A nanobody against the chloroplast ATP synthase epsilon chain

How does a binder cover exposed nonpolar side chains while accommodating the charged groups beside them? This site on the chloroplast ATP synthase epsilon chain mixes both across its beta strands and a short loop.

Target sequence: MTLNLCVLTPNRIVWDSEVKEIILSTNSGQIGVLANHAPIATAVDIGILKIRLANQWLTMALMGGFARIGNNEITILVNDAEKNSDIDPQEAQQTLEIAEANLRKAEGKRQTIEANLALRRARTRVEALNTI

Starting nanobody: QVQLVESGGGLVQAGGTLKLSCAASGSISHLLAIAWYRQAPGKQRELVASIARNGGTNYADSVKGRFTISKDNAENTLYLRMNSLKPEDTAVYYCKAHELIGNEPYAYWGQGTQVTVSS

Here is the predicted structure of the unmutated complex.
Amino acid sequence: MTLNLCVLTPNRIVWDSEVKEIILSTNSGQIGVLANHAPIATAVDIGILKIRLANQWLTMALMGGFARIGNNEITILVNDAEKNSDIDPQEAQQTLEIAEANLRKAEGKRQTIEANLALRRARTRVEALNTI
Amino acid sequence: QVQLVESGGGLVQAGGTLKLSCAASGSISHLLAIAWYRQAPGKQRELVASIARNGGTNYADSVKGRFTISKDNAENTLYLRMNSLKPEDTAVYYCKAHELIGNEPYAYWGQGTQVTVSS
Repeated sequence: MTLNLCVLTPNRIVWDSEVKEIILSTNSGQIGVLANHAPIATAVDIGILKIRLANQWLTMALMGGFARIGNNEITILVNDAEKNSDIDPQEAQQTLEIAEANLRKAEGKRQTIEANLALRRARTRVEALNTI
Repeated sequence: QVQLVESGGGLVQAGGTLKLSCAASGSISHLLAIAWYRQAPGKQRELVASIARNGGTNYADSVKGRFTISKDNAENTLYLRMNSLKPEDTAVYYCKAHELIGNEPYAYWGQGTQVTVSS
């Protein structure tokens, strides 16, 4: 049995291939998906997607969305996605520092919520660079 | 649920042109994406060209400048115009649609149409 993974954003298809396994961050925690997994539909948190090919893992930073799993097909629609190989380490670190500074300067509820979201996104991009 | 039927494949000489069609059983204007894939013998299926909901198009490097994807929302049909065909373009070509029902993303495949390019 083969497992197929498609990751897309509103603007493009980011990934579409056979995979051996994924580990996905959901609103209820991390789940592992292998072939013949029971059907599930779940929200996807801002977090790391781990993808196992043959003998290697790769990671992708996901900016939240929804996933549908069934019949050995995984379809993930997210607001944005970046493979770790596409993330510039220096830019990701600079973006993280900016997000941290903006949270410290945030005033009021809306600015604080927006700053925390930006920080979560920035941390996730840096995490993708450091996660196998 | 969207059903997809491809047509327009066939045998063509190298350098030739083909136009593939993918007829959808329902509206394609609301789809997240609709795309052409191909699978050559012994190879994994690969994305050839796609149209996102915002109208943006993407092409595989191997077909840029030679292939053009388009759609007709009134006729619920996706097209692939293939120019300057090469033997390595020989494959079964599939139409795929992505639909959002509620918050859940769904995928649908057509049955494929054979394209054979002879030298």

Numbering runs sequentially along each chain and follows no antibody scheme. All structures and outcomes here are computed, and none has been measured.

At the start, the binder's CDR3 loop lies across target Cys6, Leu8, Phe66 and Leu77, while CDR2 meets target Asn11. Binder Lys96 and Glu104 form salt bridges with target Asp16 and Arg68, respectively. Every swap is made in the binder, on the running best.

1. Is the E104L/A107P mutant predicted to improve on the starting design? Yes, and it becomes the running best. Glu104 lies against target Ala41, Phe66 and Arg68, whereas Leu104 keeps only the alanine contact and gives up the salt bridge. Pro107 grazes target Arg68 and Thr75, and binder Pro105 gains a backbone hydrogen bond to that arginine. Proline may steady CDR3 in a useful shape, though neither swap can be credited alone.

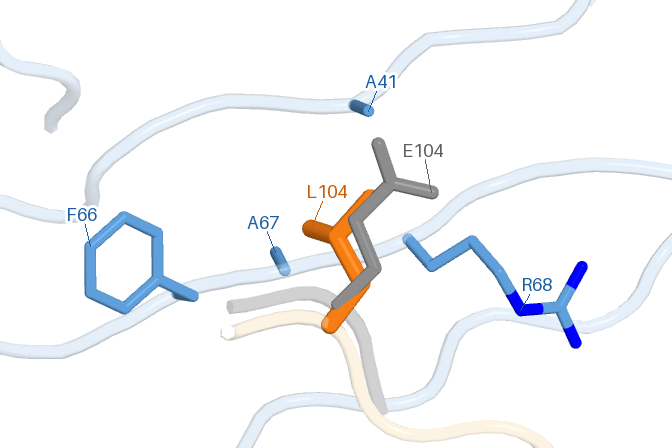
E104L is shown with the old side chain in gray, the new one in orange, and target Ala41, Phe66, Ala67 and Arg68 in blue. Dashes in these pictures mark polar contacts in a single prediction; the discussion ignores those that don't recur across predictions.

2. Does G56D/H98F weaken or strengthen the predicted grip? It strengthens it, and both swaps are carried forward. His98 rests on target Leu8, while Phe98 spreads across target Cys6, Leu8, Ile13 and Thr75. A nonpolar ring plausibly suits this largely greasy patch better than histidine. In CDR2, Asp56 brushes target Asn11 where glycine has no lasting contact, so it may also contribute.

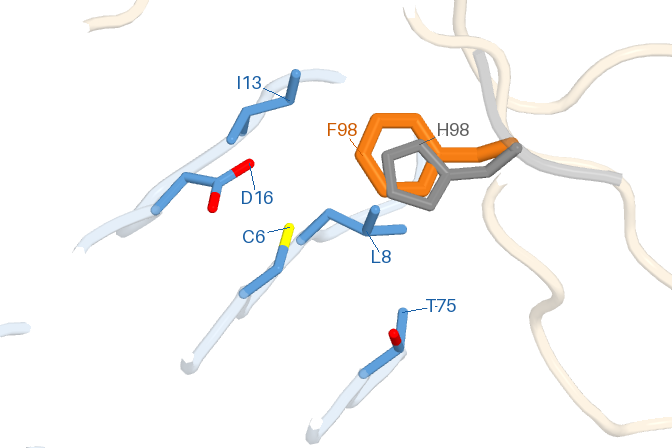
H98F is shown with target Cys6, Leu8, Ile13, Asp16 and Thr75.

3. Does the S50T/Y106E mutant gain or lose predicted affinity? It loses a great deal, and the running best stands. Thr50 sits more fully on target Ile13 than serine does, but binder Leu47 loses its contact there. Glu106 stays against target Arg68, as the tyrosine does, and adds a salt bridge. An exposed charge pair may be a poor substitute for a ring lying against arginine.

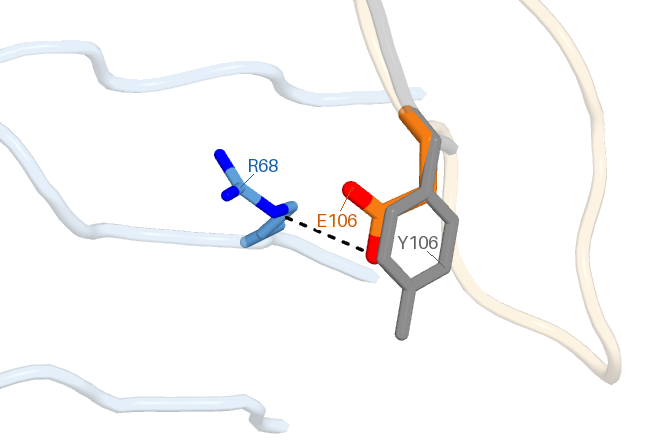
Y106E is shown beside target Arg68.

4. Is L32F/N58E expected to be favourable for binding? No, it is unfavourable and is dropped. In CDR1, Phe32 keeps the leucine's contact with target Leu77 and extends to target Leu8, Thr9 and Pro10. Glu58 leans on target Arg12, which asparagine only skims. These added contacts do not explain the loss.

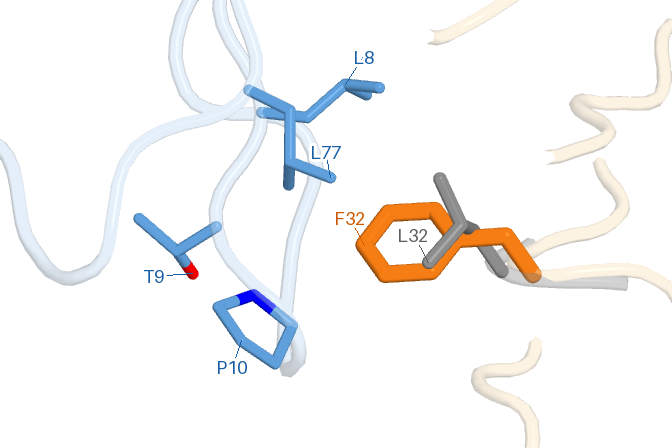
L32F is shown with target Leu8, Thr9, Pro10 and Leu77.

5. Is predicted binding enhanced by N58Y/P105D? No, it is greatly diminished, and neither swap is kept. In the running best, Pro105 sits on target Thr75 and Leu77, and Asn58 lies lightly against target Asn11 and Arg12. The mutant cannot be placed reliably, so its contacts are unknown. Aspartate may both loosen CDR3 and bring charge to a nonpolar surface.

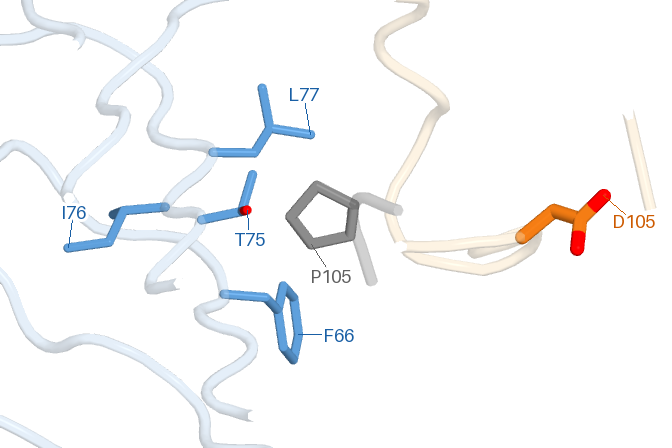
P105D is shown with the mutant laid onto the earlier design's pose, near target Phe66, Thr75, Ile76 and Leu77.

6. Does A52W/N103R rate as positive, negative or null for predicted affinity? Null, most likely, so the running best stays. Ala52 touches target Asn11, whereas Trp52 covers target Pro10 through Ile13 and hydrogen-bonds to the asparagine's backbone. Arg103 meets target Phe66 just as Asn103 does. Binder Phe98 slips off target Thr75, which may offset any benefit from the tryptophan.

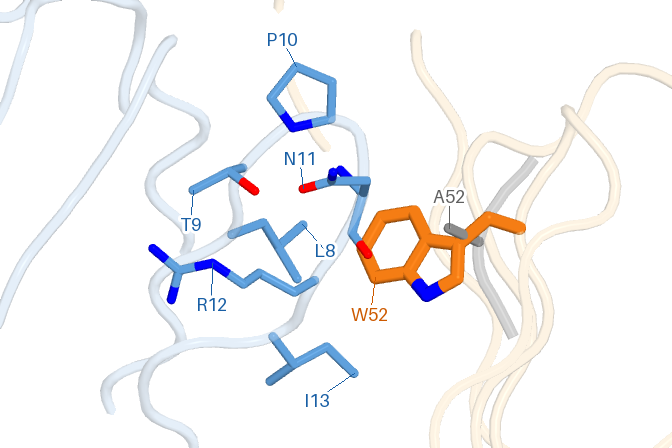
A52W is shown along the target stretch from Leu8 to Ile13.

7. Is the P105N/P107N mutant predicted to improve on the running best? No, it is a long step backward and is discarded. It replaces the proline resting on target Thr75 and Leu77 and the one skimming target Arg68 and Thr75. No trustworthy bound arrangement emerges. Because proline restricts the backbone, a reasonable inference is that CDR3 loses shape as well as nonpolar contact.

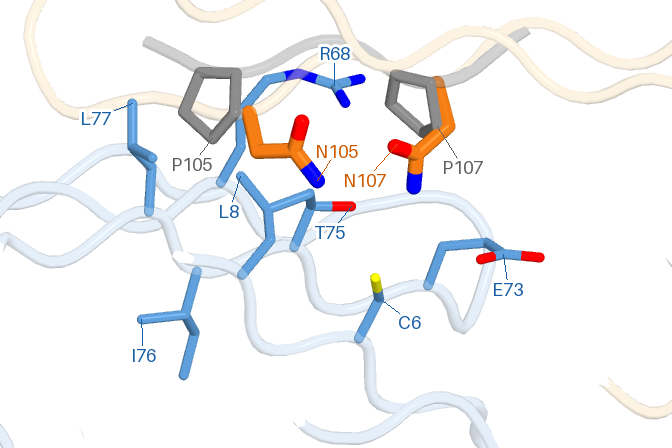
P105N/P107N is shown with the mutant laid onto the earlier design's pose, near target Arg68, Glu73, Thr75 and Leu77.

8. Does A33I/P107E weaken or strengthen the modelled grip? Neither, as the grip is essentially unchanged, and the pair is not kept. Ile33 reaches target Pro10 through Ile13, where alanine makes no stable contact. Glu107 turns proline's light touch on target Thr75 into a hydrogen bond, but sits near the negative charges of target Asp16 and Glu73. Better packing and charge repulsion may cancel.

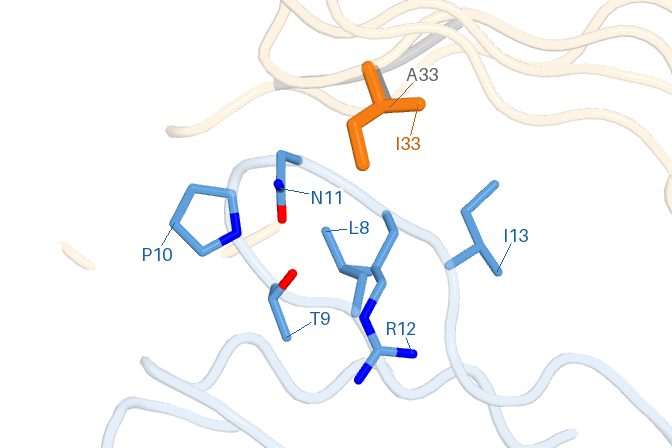
A33I is shown with target residues Leu8 through Ile13.

9. Does the S50M/N103I mutant gain or lose predicted affinity? Neither, so the running best is retained. Met50 lies along target Arg12 and Ile13, going beyond serine's glancing contact, while Ile103 takes over the asparagine's place on target Phe66. Extra nonpolar bulk at these positions seems to bring no net benefit.

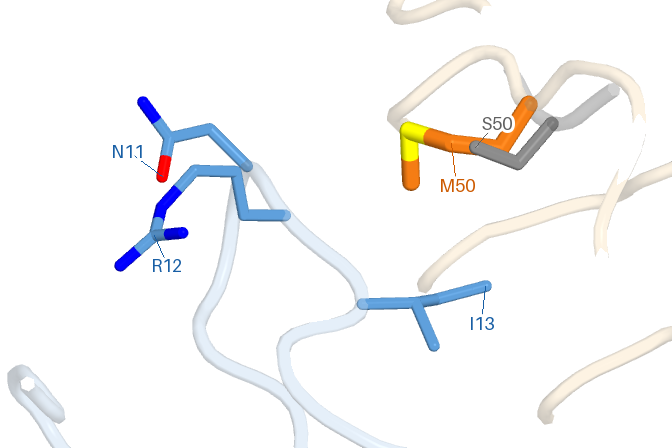
S50M is shown with target Asn11, Arg12 and Ile13.

10. Is L100Y/Y106W a favourable change for predicted binding? No, it is strongly unfavourable and is set aside. Tyr100 settles on target Leu77, which the leucine only brushes, and Trp106 replaces tyrosine against target Arg68. The contacts offer no clear reason for so large a drop, and either swap could be responsible.

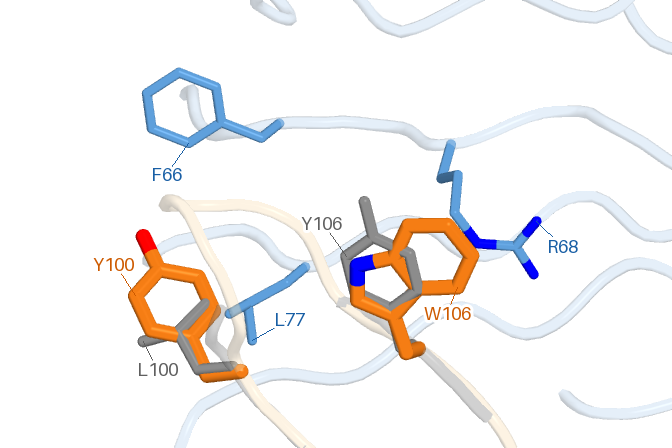
L100Y/Y106W is shown with target Phe66, Arg68 and Leu77.

11. Is computed binding enhanced by Y106N/P107I? No, it is sharply diminished, and the running best holds. Asn106 hydrogen-bonds to target Arg68 but lacks the tyrosine's packing against it. Ile107 presses on target Thr75 more than proline does, while binder Phe98 loses touch with that threonine. Losing the aromatic ring, the proline's stiffness or both may outweigh the new contacts.

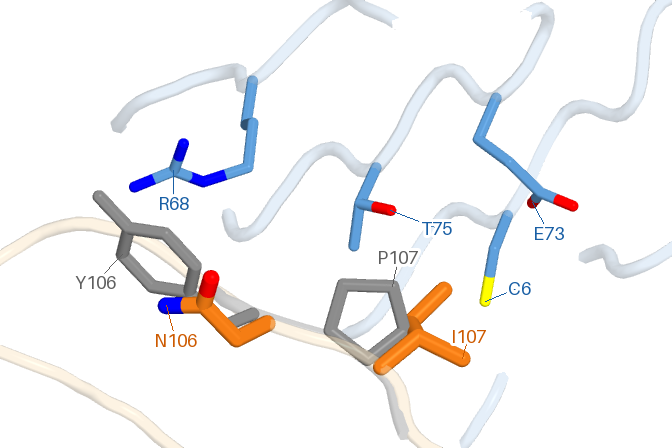
Y106N/P107I is shown with target Cys6, Arg68, Glu73 and Thr75.

12. Is A52G/F98L positive, negative or null for predicted affinity? Strongly negative, most likely, and it is dropped. Leu98 still meets target Leu8 and Ile13 but falls short of target Cys6 and Thr75. Gly52 retains only a trace of alanine's contact with target Asn11. Both side chains shrink, so thinner coverage of the target is a plausible cause.

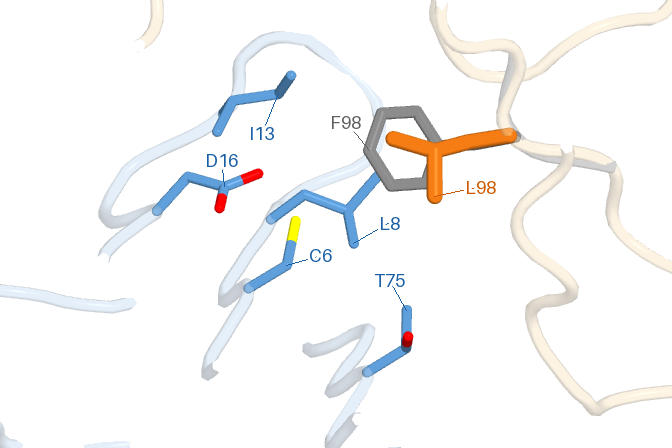
F98L is shown with target Cys6, Leu8, Ile13, Asp16 and Thr75.

13. Is the F98Y/Y106E mutant predicted to be an improvement? No, it falls far behind the running best, which stays. Tyr98 hydrogen-bonds to target Asp16 but leaves target Ile13, and binder Lys96 switches its salt bridge from target Asp16 to target Glu73. Glu106 again pairs with target Arg68 at the expense of the ring. The new polar links apparently fail to repay what they displace.

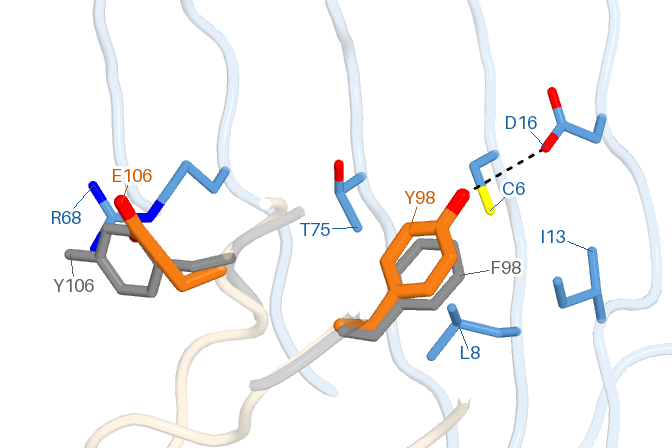
F98Y/Y106E is shown with target Cys6, Leu8, Ile13, Asp16, Arg68 and Thr75.

14. Does N54G/F98Y weaken or strengthen the predicted grip? It weakens it greatly and is not carried forward. Gly54 gives up only a faint contact with target Asn11. Tyr98 keeps the phenylalanine's packing partners and hydrogen-bonds to target Asp16, while binder Lys96 gains a salt bridge to target Glu73. The contacts alone do not explain the loss, although stripping water from the hydroxyl could be costly.

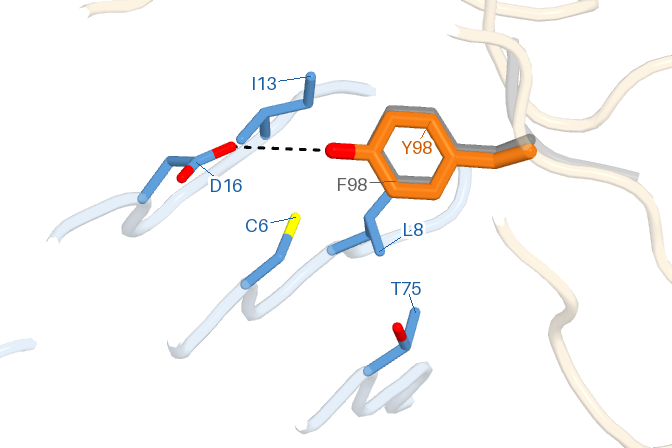
F98Y is shown among target Cys6, Leu8, Ile13, Asp16 and Thr75.

15. Does the K96L/N103L mutant gain or lose modelled affinity? It loses heavily, leaving the running best in place. Leu96 has no lasting contact to replace the lysine's salt bridge with target Asp16. Leu103 stays on target Phe66, as asparagine does. Since mutants with arginine or isoleucine at 103 hold level, the missing salt bridge is the likelier cause.

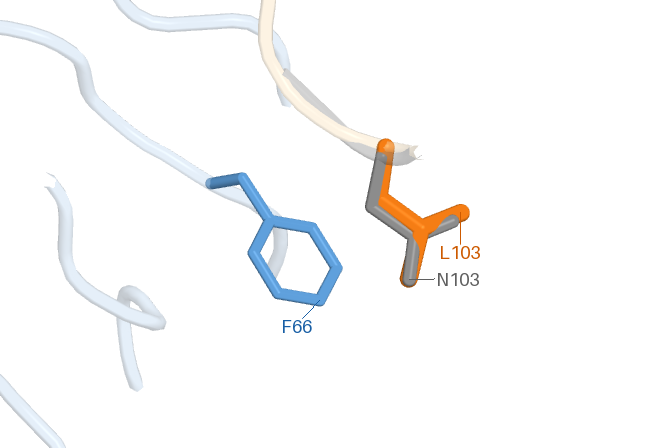
N103L is shown beside target Phe66.

16. Is A33I/N54G expected to be favourable for binding? Yes, and this mutant becomes the running best. Ile33 rests on target Arg12 and Ile13, where alanine has no steady hold, and Gly54 sheds a marginal contact with target Asn11. Nearby, binder Leu32 gains target Pro10, and binder Asp56 hydrogen-bonds to target Asn11. Isoleucine may fill a gap while glycine lets CDR2 adjust, but neither swap is tested alone.

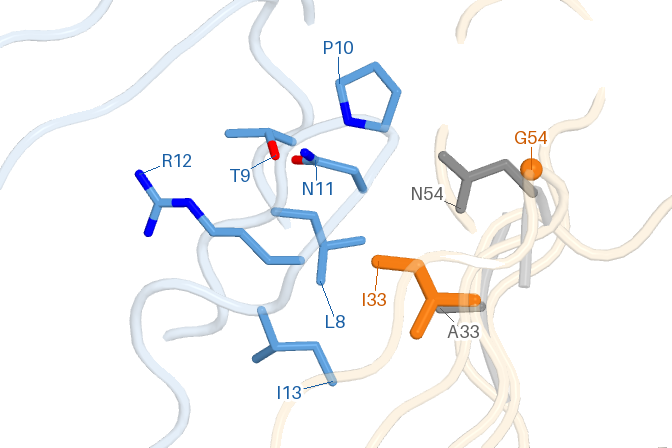
A33I/N54G is shown along target residues Leu8 through Ile13.

17. Is predicted binding enhanced by L32A/F98R? No, it is severely diminished, and both swaps are discarded. In the running best, Leu32 spans target Pro10 and Leu77, and Phe98 covers the patch around target Leu8. The mutant's placement is too uncertain to assign contacts. Trimming one nonpolar side chain and putting a charge in place of the other probably spoils the match to this surface.

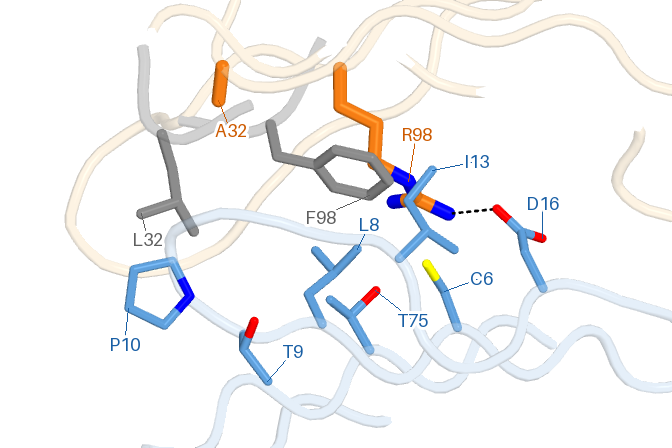
L32A/F98R is shown with the mutant laid onto the earlier design's pose, near target Cys6, Leu8, Pro10, Ile13, Asp16 and Thr75.

18. Does A52L/D56Y rate as positive, negative or null for predicted affinity? Negative, most likely, so the running best stands. Leu52 keeps alanine's contact with target Asn11, but Tyr56 loses the aspartate's packing and hydrogen bond there. Binder Asn58 also loses its hydrogen bond to the backbone of target Asn11. This loop seems better served by small polar partners.

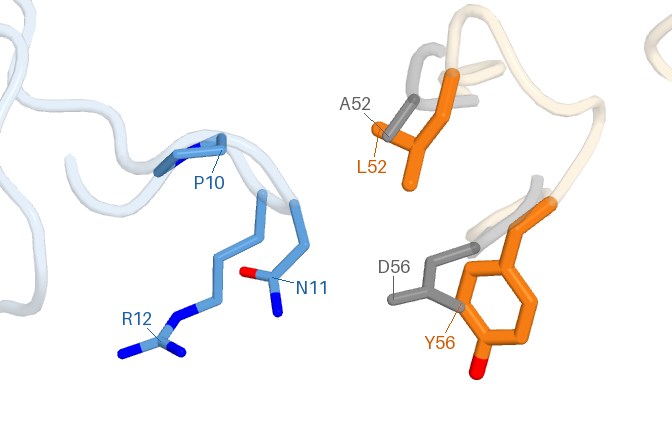
A52L/D56Y is shown with target Pro10, Asn11 and Arg12.

The best design overall is mutant 16, which carries A33I/N54G/G56D/H98F/E104L/A107P. It is predicted to bind far better than the starting nanobody, and its interface is modelled with confidence.

Final sequence: QVQLVESGGGLVQAGGTLKLSCAASGSISHLLIIAWYRQAPGKQRELVASIARGGDTNYADSVKGRFTISKDNAENTLYLRMNSLKPEDTAVYYCKAFELIGNLPYPYWGQGTQVTVSS

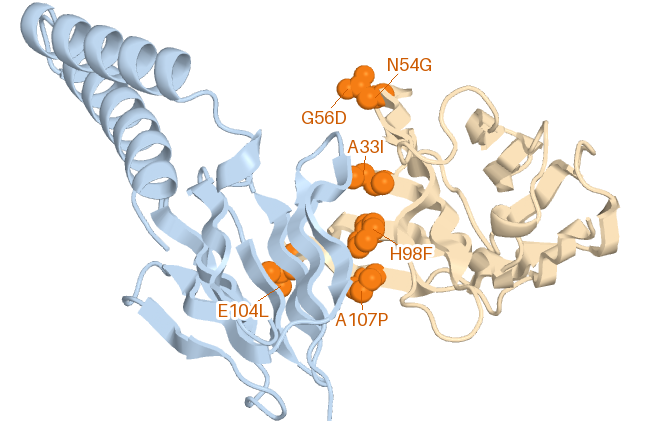
The whole final complex is shown with the target in pale blue, the binder in pale orange and the side chains that differ from the start as orange spheres.

What does this target want from a binder? Because the swaps come in pairs, preferences at single positions are inferences. The predictions favour phenylalanine at binder position 98, covering target Cys6, Leu8, Ile13 and Thr75, with Lys96 and framework Tyr37 as polar partners for target Asp16. They also favour Tyr106 against target Arg68, Pro105 on target Thr75 and Leu77, and Leu104 together with Pro107.

Around the target's loop, the predictions favour aliphatic side chains at binder positions 32 and 33, and compact hydrogen-bonding ones, Asp56 and Asn58, facing target Asn11. Binder position 103 appears tolerant, while extra bulk at 50 or 52 brings no evident gain.

The predictions argue against leucine, tyrosine or arginine at binder position 98, and against replacing Lys96, Pro105 or Tyr106. They favour keeping the nonpolar fit and the shape of CDR3 over adding a salt bridge or hydrogen bond at their expense.